A protein surface crowded with arginines poses a particular chemical problem. Each arginine offers a positive charge, several hydrogen-bond donors and a hydrocarbon stem, and a binder must meet these with side chains of suitable chemistry and reach. The surface considered here belonged to exodeoxyribonuclease III from Pseudomonadota, a DNA repair enzyme, and the binder was a nanobody of 125 residues. None of the candidates was made or assayed, so every structure and every effect on binding is a prediction.

The target sequence was: MRIATWNVNSLRVRHEQVLDWLETSAPDVLALQETKLTDDQFPIVDVAEAGYCAAYSGQRAYNGVALLSRRPPTEVVTDIPQFDDPQRRILAATIEGVRVVNLYVVNGSEVGSDKYEYKLHWLGRVTEYLATELRRHRYLVVLGDFNIAPTDLDVYDPELCRERILCSTPEREALRALLNVGLEDVFRRLHPEEPGFTWWDYRSAAFRRNLGLRIDLILASHALAQRATACEVDPAPRRLPRPSDHAPVWADFDLDTSG

The starting nanobody sequence was: QVQLVESGGGSVQAGGSLRLSCAASGNTDDLDAMGWFRQGPGKEREGVASIRLSDDIAYYTDSVKGRFTISQDNAKNTIYLQMNSLKPEDTAMYFCAGGLAYYGDDIRPEDFDYWGRGTQVTVSS

Co-folded model of the target and the binder:
Amino acid sequence: MRIATWNVNSLRVRHEQVLDWLETSAPDVLALQETKLTDDQFPIVDVAEAGYCAAYSGQRAYNGVALLSRRPPTEVVTDIPQFDDPQRRILAATIEGVRVVNLYVVNGSEVGSDKYEYKLHWLGRVTEYLATELRRHRYLVVLGDFNIAPTDLDVYDPELCRERILCSTPEREALRALLNVGLEDVFRRLHPEEPGFTWWDYRSAAFRRNLGLRIDLILASHALAQRATACEVDPAPRRLPRPSDHAPVWADFDLDTSG
Amino acid sequence: QVQLVESGGGSVQAGGSLRLSCAASGNTDDLDAMGWFRQGPGKEREGVASIRLSDDIAYYTDSVKGRFTISQDNAKNTIYLQMNSLKPEDTAMYFCAGGLAYYGDDIRPEDFDYWGRGTQVTVSS
């Protein structure tokens, strides 16, 4: 089972790139972030013609999340329970016995801002939700744009980035608390020493110079992580005209032996 | 749809200043970026300045860096170009542009989705 994540930085702009990627990579599940579409604008017909079902939760101009899957999603959730938040940043569904939680984590703007405090609070509430989901689902994947580089290995220049947004101690501690509910970083499990950058600023030729961060993650429950056979970053879309600033990340899980 | 209307063009002597405005209307929440382009006589349209609307990060072409400042007023859906120390080579039709996505410090016409009609700036020696 192949599960992928991609922050597309507007599905309106990247619509054709997404359809092309579905055709060439053929994932069983693709999680999208920053769709920047309302639900009535979602390109449901084009996705269906590509052979995918869709669940989506969008808003105008900002945010927006979707799950594209070969098989129909069930038990679809669009909000953190008892955290009435208008921002469209979470979508959870069950697909072929795997609970999939798609996250577009708050960027936070700068350390100490109101958006930064909102980021940390939001992460605390997501962590509580994931703890409840792990009690109900042996196979859980939590993926998306986490807007946090987990360690200095995940950053092109650790000294330059130290304690700045995406790399601050409070953000990394919030991510660690999230992992400690019972999740493993699949990429880092399979690649203990590879940086694996998933995001490059559009500025300063950062992609050509490989000045990146690893902020797009695939996290799995311990039972599911033991089934991971591959996890890779696909930088090819980042080379297209008008690319997203993020690359897709995919993981393969061997589920046939469990039934 | 987004509509863009420029104003503030005119004639000024070299060394003078002008301030251009661009008011956006329609589906303005769809915009990630806005910018200014210019086209001089017999030349191709070139990028001048751009701004990311979420956080005001701005970029400038080298020939205007230090002399021009792009800014925004979110409440009015308006961007500005403050042009100081104007030179005769700054003479051009200036166009406002809006983009559905932001692509950084490379200010290319093909990265913008909406265009204004332009406002003329003439700098005399």

Residues are numbered sequentially along each chain, without an antibody numbering scheme. Each candidate carried one substitution in the incumbent, the best design up to that point, and was compared with it.

The first candidate had tyrosine in place of Asp113, a residue of the binder's CDR3 loop that formed a salt bridge with the target's Arg242. According to the model, the substitution probably lowered affinity. The candidate could not be placed on the target with confidence, so its contacts were unknown. A neutral ring cannot supply an ion pair, which was the likely cost.

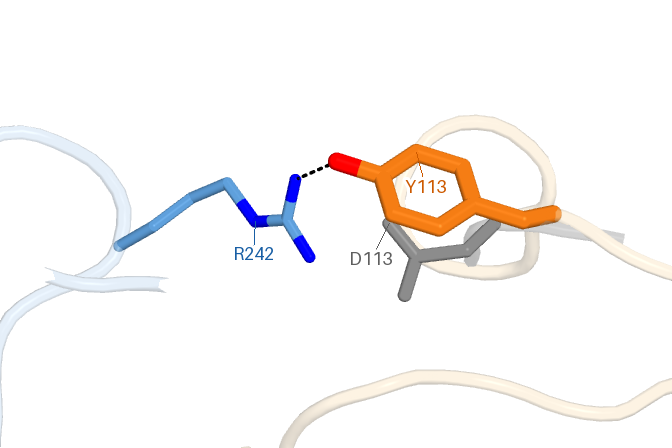
Tyrosine in place of Asp113, near the target's Arg242, with the old side chain gray, the new one orange and target residues blue. Each close-up shows one of several predicted models, with close polar atoms joined by dashes; the text goes by what most predictions agree on, which may be fewer bonds.

Another CDR3 candidate had glutamate in place of Asp105, which lay against the target's Arg203 and hydrogen-bonded to the backbone of its Ser204. This binder was predicted to hold the target far better than the starting design, and it became the incumbent. Glu105 made the same kinds of contact with the same residues, so the contacts alone did not explain the gain. Its extra methylene may have let the carboxylate reach the backbone with less strain.

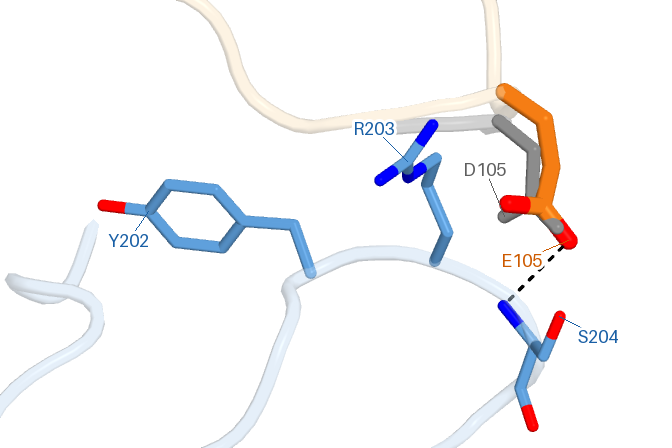
Glutamate in place of Asp105, with the target's Tyr202, Arg203 and Ser204.

Next came proline in place of Tyr114, a CDR3 residue that in the new incumbent hydrogen-bonded to the target's Arg12. The substitution appeared highly unfavorable to predicted binding, and no reliable complex emerged. Proline lacks the hydroxyl and also restricts the backbone, and either difference could have been responsible.

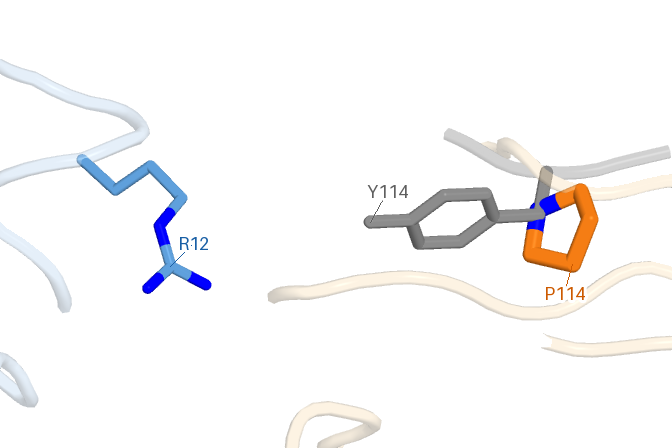
Proline in place of Tyr114, with the target's Arg12.

Glycine was then tried in place of Tyr103. This CDR3 tyrosine hydrogen-bonded to the target's Arg14 and rested against Arg14, Tyr202, Arg242 and Pro243. The model indicated that affinity probably fell sharply, and it left the binder's position uncertain. Removing the side chain presumably broke a link between target segments that were distant in sequence.

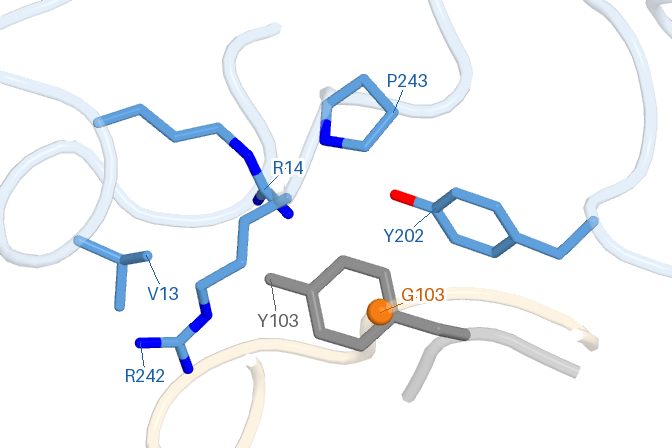
Glycine in place of Tyr103, with the target's Val13, Arg14, Tyr202, Arg242 and Pro243.

The following candidate had tyrosine in place of Leu100, which reached from CDR3 to Arg12 and Val13 in a target helix. It was expected to bind far more weakly than the incumbent. No dependable binding geometry was found, but the larger, rigid ring may have fitted poorly where a branched aliphatic side chain had sat.

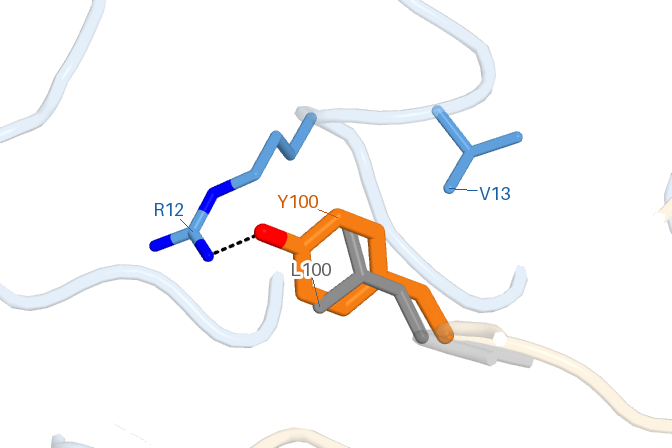
Tyrosine in place of Leu100, with the target's Arg12 and Val13.

Serine in place of Tyr103 put a small alcohol where the phenol had joined the target's Arg14 to Tyr202, Arg242 and Pro243. In the model this seemed severely detrimental to binding, and the complex was again poorly defined. Serine retained a hydroxyl, but probably held it too close to the backbone to reach Arg14, and it offered no ring for packing.

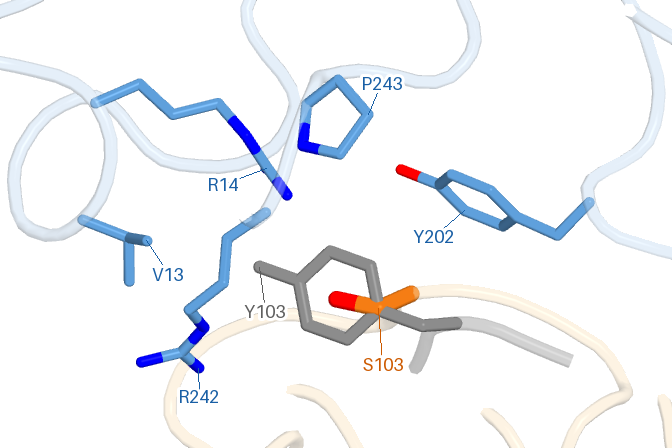
Serine in place of Tyr103, with the target's Val13, Arg14, Tyr202, Arg242 and Pro243.

Arginine in place of Asp113 reversed the charge of the residue paired with the target's Arg242. The calculation pointed to a large drop in affinity and gave no trustworthy arrangement of the two proteins. The tyrosine variant suggested that losing the acid was costly in itself, and arginine probably added repulsion between like charges.

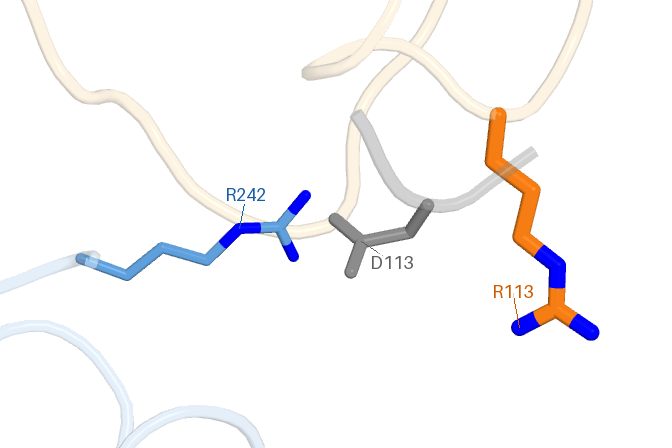
Arginine in place of Asp113, with the target's Arg242.

Glutamate in place of Leu100 brought an acid to the position touching the target's Arg12 and Val13. This candidate was predicted to bind less well than the incumbent. Glu100 lay along Arg12 and formed a salt bridge with it, but the contact with Val13 was gone. The ion pair apparently did not repay the lost nonpolar packing, perhaps because the binder's Asp30, in CDR1, already paired with Arg12.

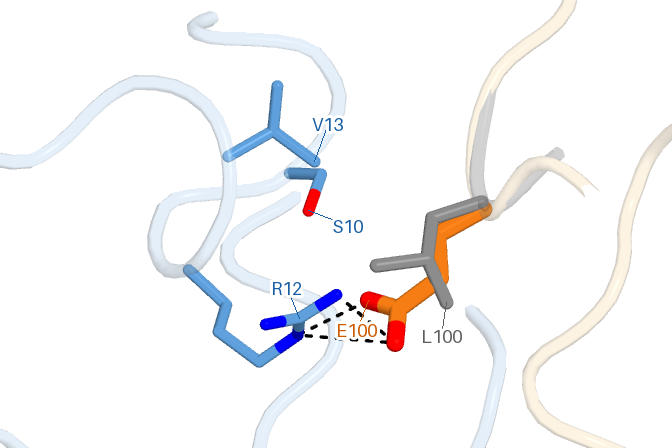
Glutamate in place of Leu100, with the target's Ser10, Arg12 and Val13.

Leucine was tried in place of Tyr102, a CDR3 residue that only grazed the target's Tyr202 and Arg203. The substitution appeared very damaging to modelled binding, and the binder could not be positioned reliably. Such slight contacts did not account for so large an effect. The tyrosine may have helped to support the shape of the loop.

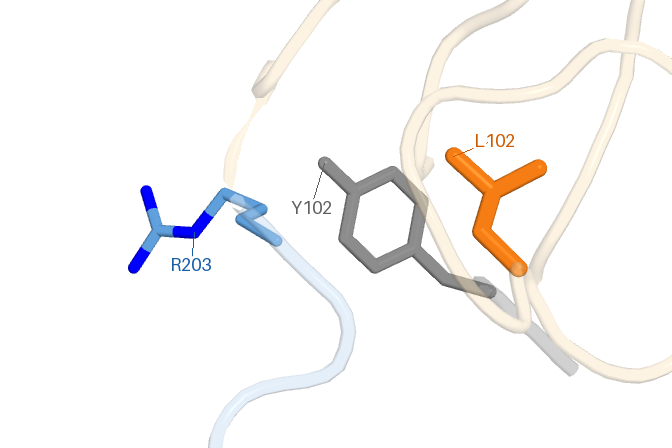
Leucine in place of Tyr102, with the target's Arg203.

Phenylalanine in place of Tyr103 kept the ring that met the target's Tyr202, Arg242 and Pro243, and removed only the hydroxyl, the group able to hydrogen-bond to Arg14. Affinity, by the model's estimate, probably declined steeply, and no convincing complex was obtained. Together with the glycine and serine variants, this implied that the site needed a hydroxyl presented at the end of a ring.

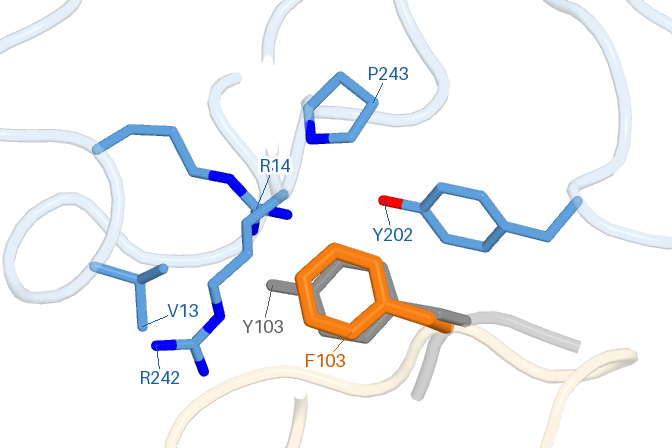
Phenylalanine in place of Tyr103, with the target's Val13, Arg14, Tyr202, Arg242 and Pro243.

Proline in place of Tyr102 altered the backbone as well as the side chain that brushed the target's Tyr202 and Arg203. The resulting binder was predicted to attach far less well than the incumbent, and its placement was uncertain. Proline may have distorted the loop beside Tyr103, although the leucine result suggested that losing the tyrosine could have been enough.

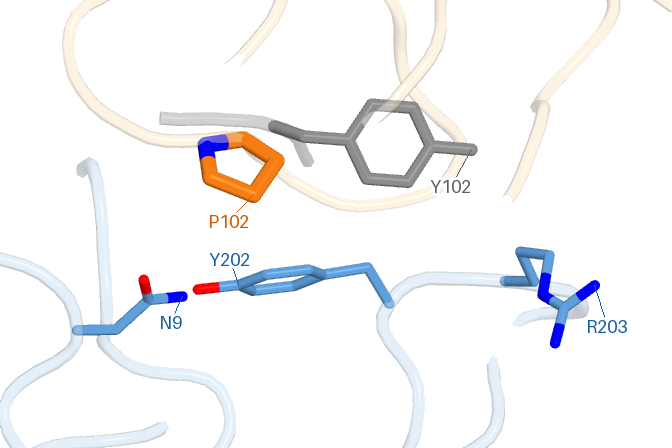
Proline in place of Tyr102, with the target's Asn9, Tyr202 and Arg203.

The next candidate had serine in place of Ala101, a CDR3 residue in marginal contact with the target's Asn9 and Arg14. The substitution seemed favorable to predicted binding, and the candidate, carrying Glu105 as well, became the incumbent. Ser101 hydrogen-bonded to the backbone of Asn9 and to Arg14. The likely explanation was that an added hydroxyl reached nearby polar partners while demanding little extra room.

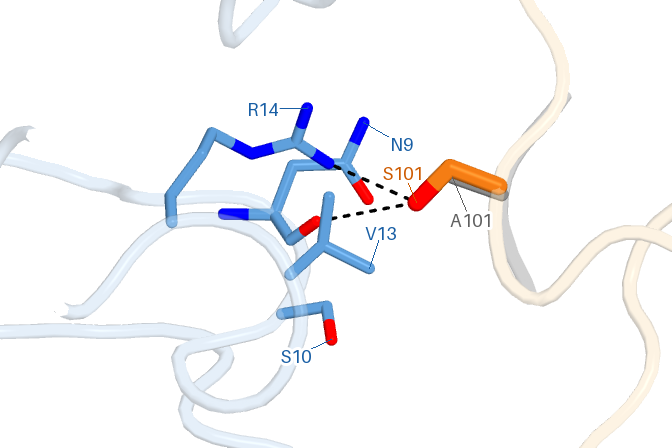
Serine in place of Ala101, with the target's Asn9, Ser10, Val13 and Arg14.

Aspartate was then put in place of Tyr102, at the fringe of the target's Tyr202 and Arg203. The model suggested that this reduced affinity. Asp102 kept only a faint contact with Tyr202 and formed no salt bridge with Arg203. Its charge may have suited the basic surroundings better than leucine or proline had, but it evidently could not stand in for the tyrosine.

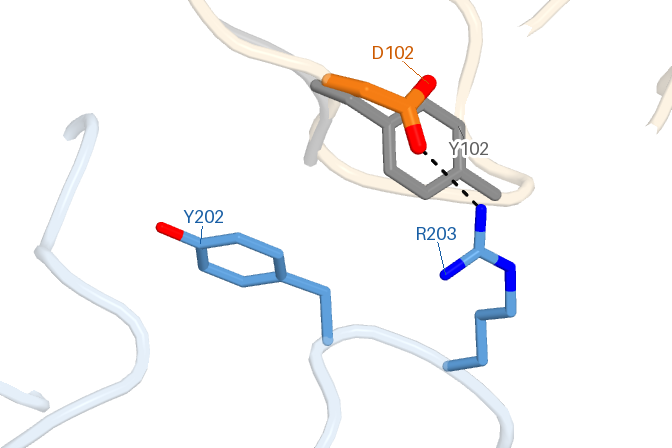
Aspartate in place of Tyr102, with the target's Tyr202 and Arg203.

In CDR1, glutamate in place of Asp32 lengthened the acid that formed a salt bridge with the target's Lys36. This binder was expected to hold the target about as well as the incumbent, which was retained. Glu32 preserved the salt bridge, presumably because the flexible lysine could accommodate either length.

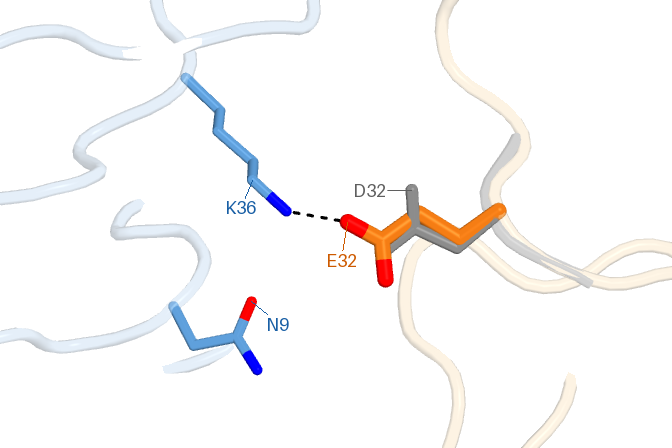
Glutamate in place of Asp32, with the target's Asn9 and Lys36.

In CDR2, aspartate was tried in place of Tyr59. This tyrosine had lain against the target's Arg203 and hydrogen-bonded to it in the starting design, but hardly reached it in the incumbent. The substitution appeared beneficial to computed binding, and the candidate took over as incumbent, keeping Ser101 and Glu105. Asp59 formed a salt bridge with Arg203. The binder's Tyr102 now hydrogen-bonded to that arginine and rested against it, while a close approach between Arg203 and the binder's Arg52 disappeared. The acid probably held Arg203 in a more favorable position.

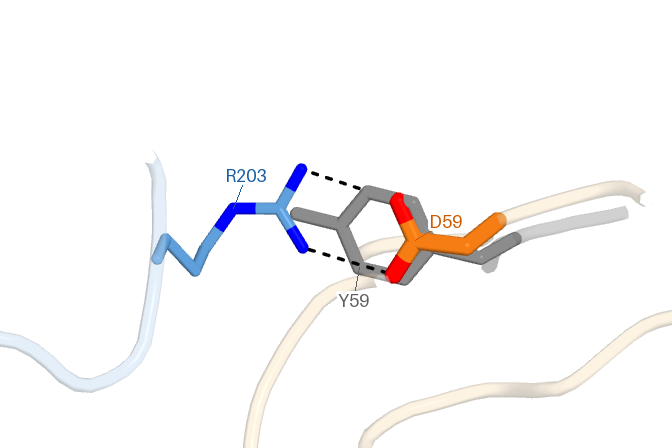
Aspartate in place of Tyr59, with the target's Arg203.

Arginine in place of Tyr102 therefore replaced a residue that now had both a hydrogen bond and packing contact with the target's Arg203. According to the model, affinity probably dropped greatly. Arg102 lay against the target's Tyr202 and formed a salt bridge with its Asp245, but the binder shifted. The binder's Asp30 lost its salt bridge to the target's Arg60, and Tyr103 lost its hydrogen bond to Arg14 and its packing with Tyr202. One new ion pair apparently could not offset these losses.

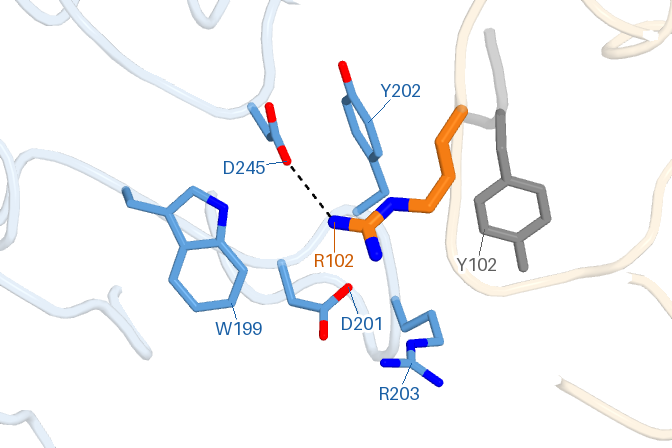
Arginine in place of Tyr102, with the target's Trp199, Asp201, Tyr202, Arg203 and Asp245.

Histidine in place of Gly104 added a side chain where CDR3 skimmed the target's Tyr202 and Arg203. The candidate was predicted to bind far worse than the incumbent, and no well-defined complex resulted. The ring may have lacked room, or the loop may have required a backbone conformation accessible mainly to glycine.

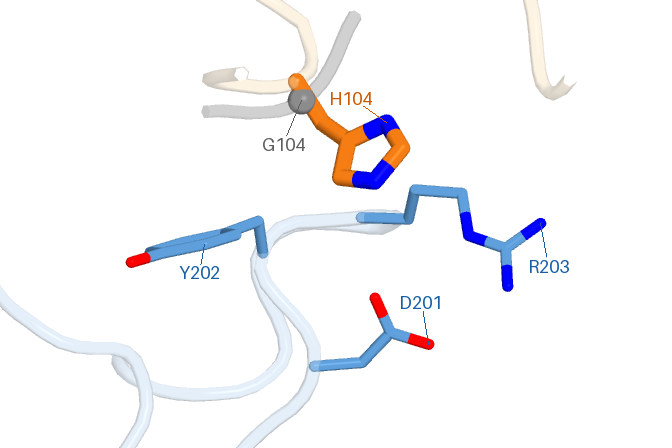
Histidine in place of Gly104, with the target's Asp201, Tyr202 and Arg203.

The best design overall thus combined aspartate in place of Tyr59, serine in place of Ala101 and glutamate in place of Asp105. It was predicted to bind far better than the starting nanobody, and its interface was modelled with confidence.

Its sequence was: QVQLVESGGGSVQAGGSLRLSCAASGNTDDLDAMGWFRQGPGKEREGVASIRLSDDIADYTDSVKGRFTISQDNAKNTIYLQMNSLKPEDTAMYFCAGGLSYYGEDIRPEDFDYWGRGTQVTVSS

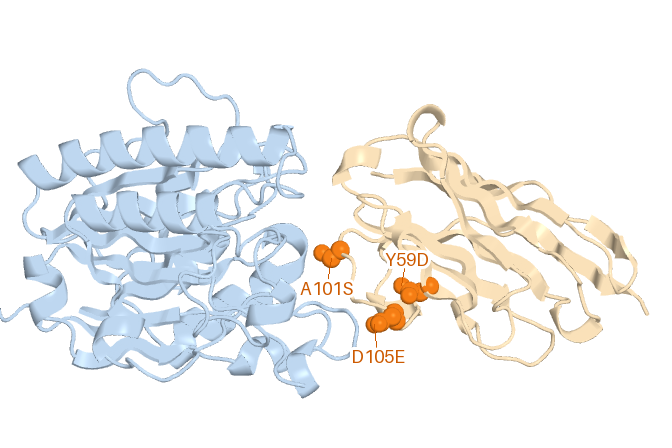
The final complex, with the target pale blue, the binder pale orange and the side chains that differ from the start as orange spheres.

For this target, the predictions favored acids placed opposite its basic residues: Asp30 against Arg12 and Arg60, Asp113 against Arg242, Asp59 against Arg203, and either aspartate or glutamate at position 32 against Lys36. Position 105 favored glutamate over aspartate for meeting Arg203 and the Ser204 backbone, and the binder's Ile57 and Tyr102 also packed around Arg203. Position 103 called for a complete tyrosine, which in the final model hydrogen-bonded to Arg14 and Arg242 and lay against Tyr202, Arg242 and Pro243. Position 100 favored leucine against Val13, and position 101 a small hydroxyl directed at Arg14.

The predictions argued against replacing the binder's Tyr102 or Tyr103, removing or reversing the charge at 113, adding bulk at 100 or 104, and introducing proline at 114. They also discouraged adding a salt bridge at the expense of existing contacts, so that even on this basic surface an acid was favored only where it fitted.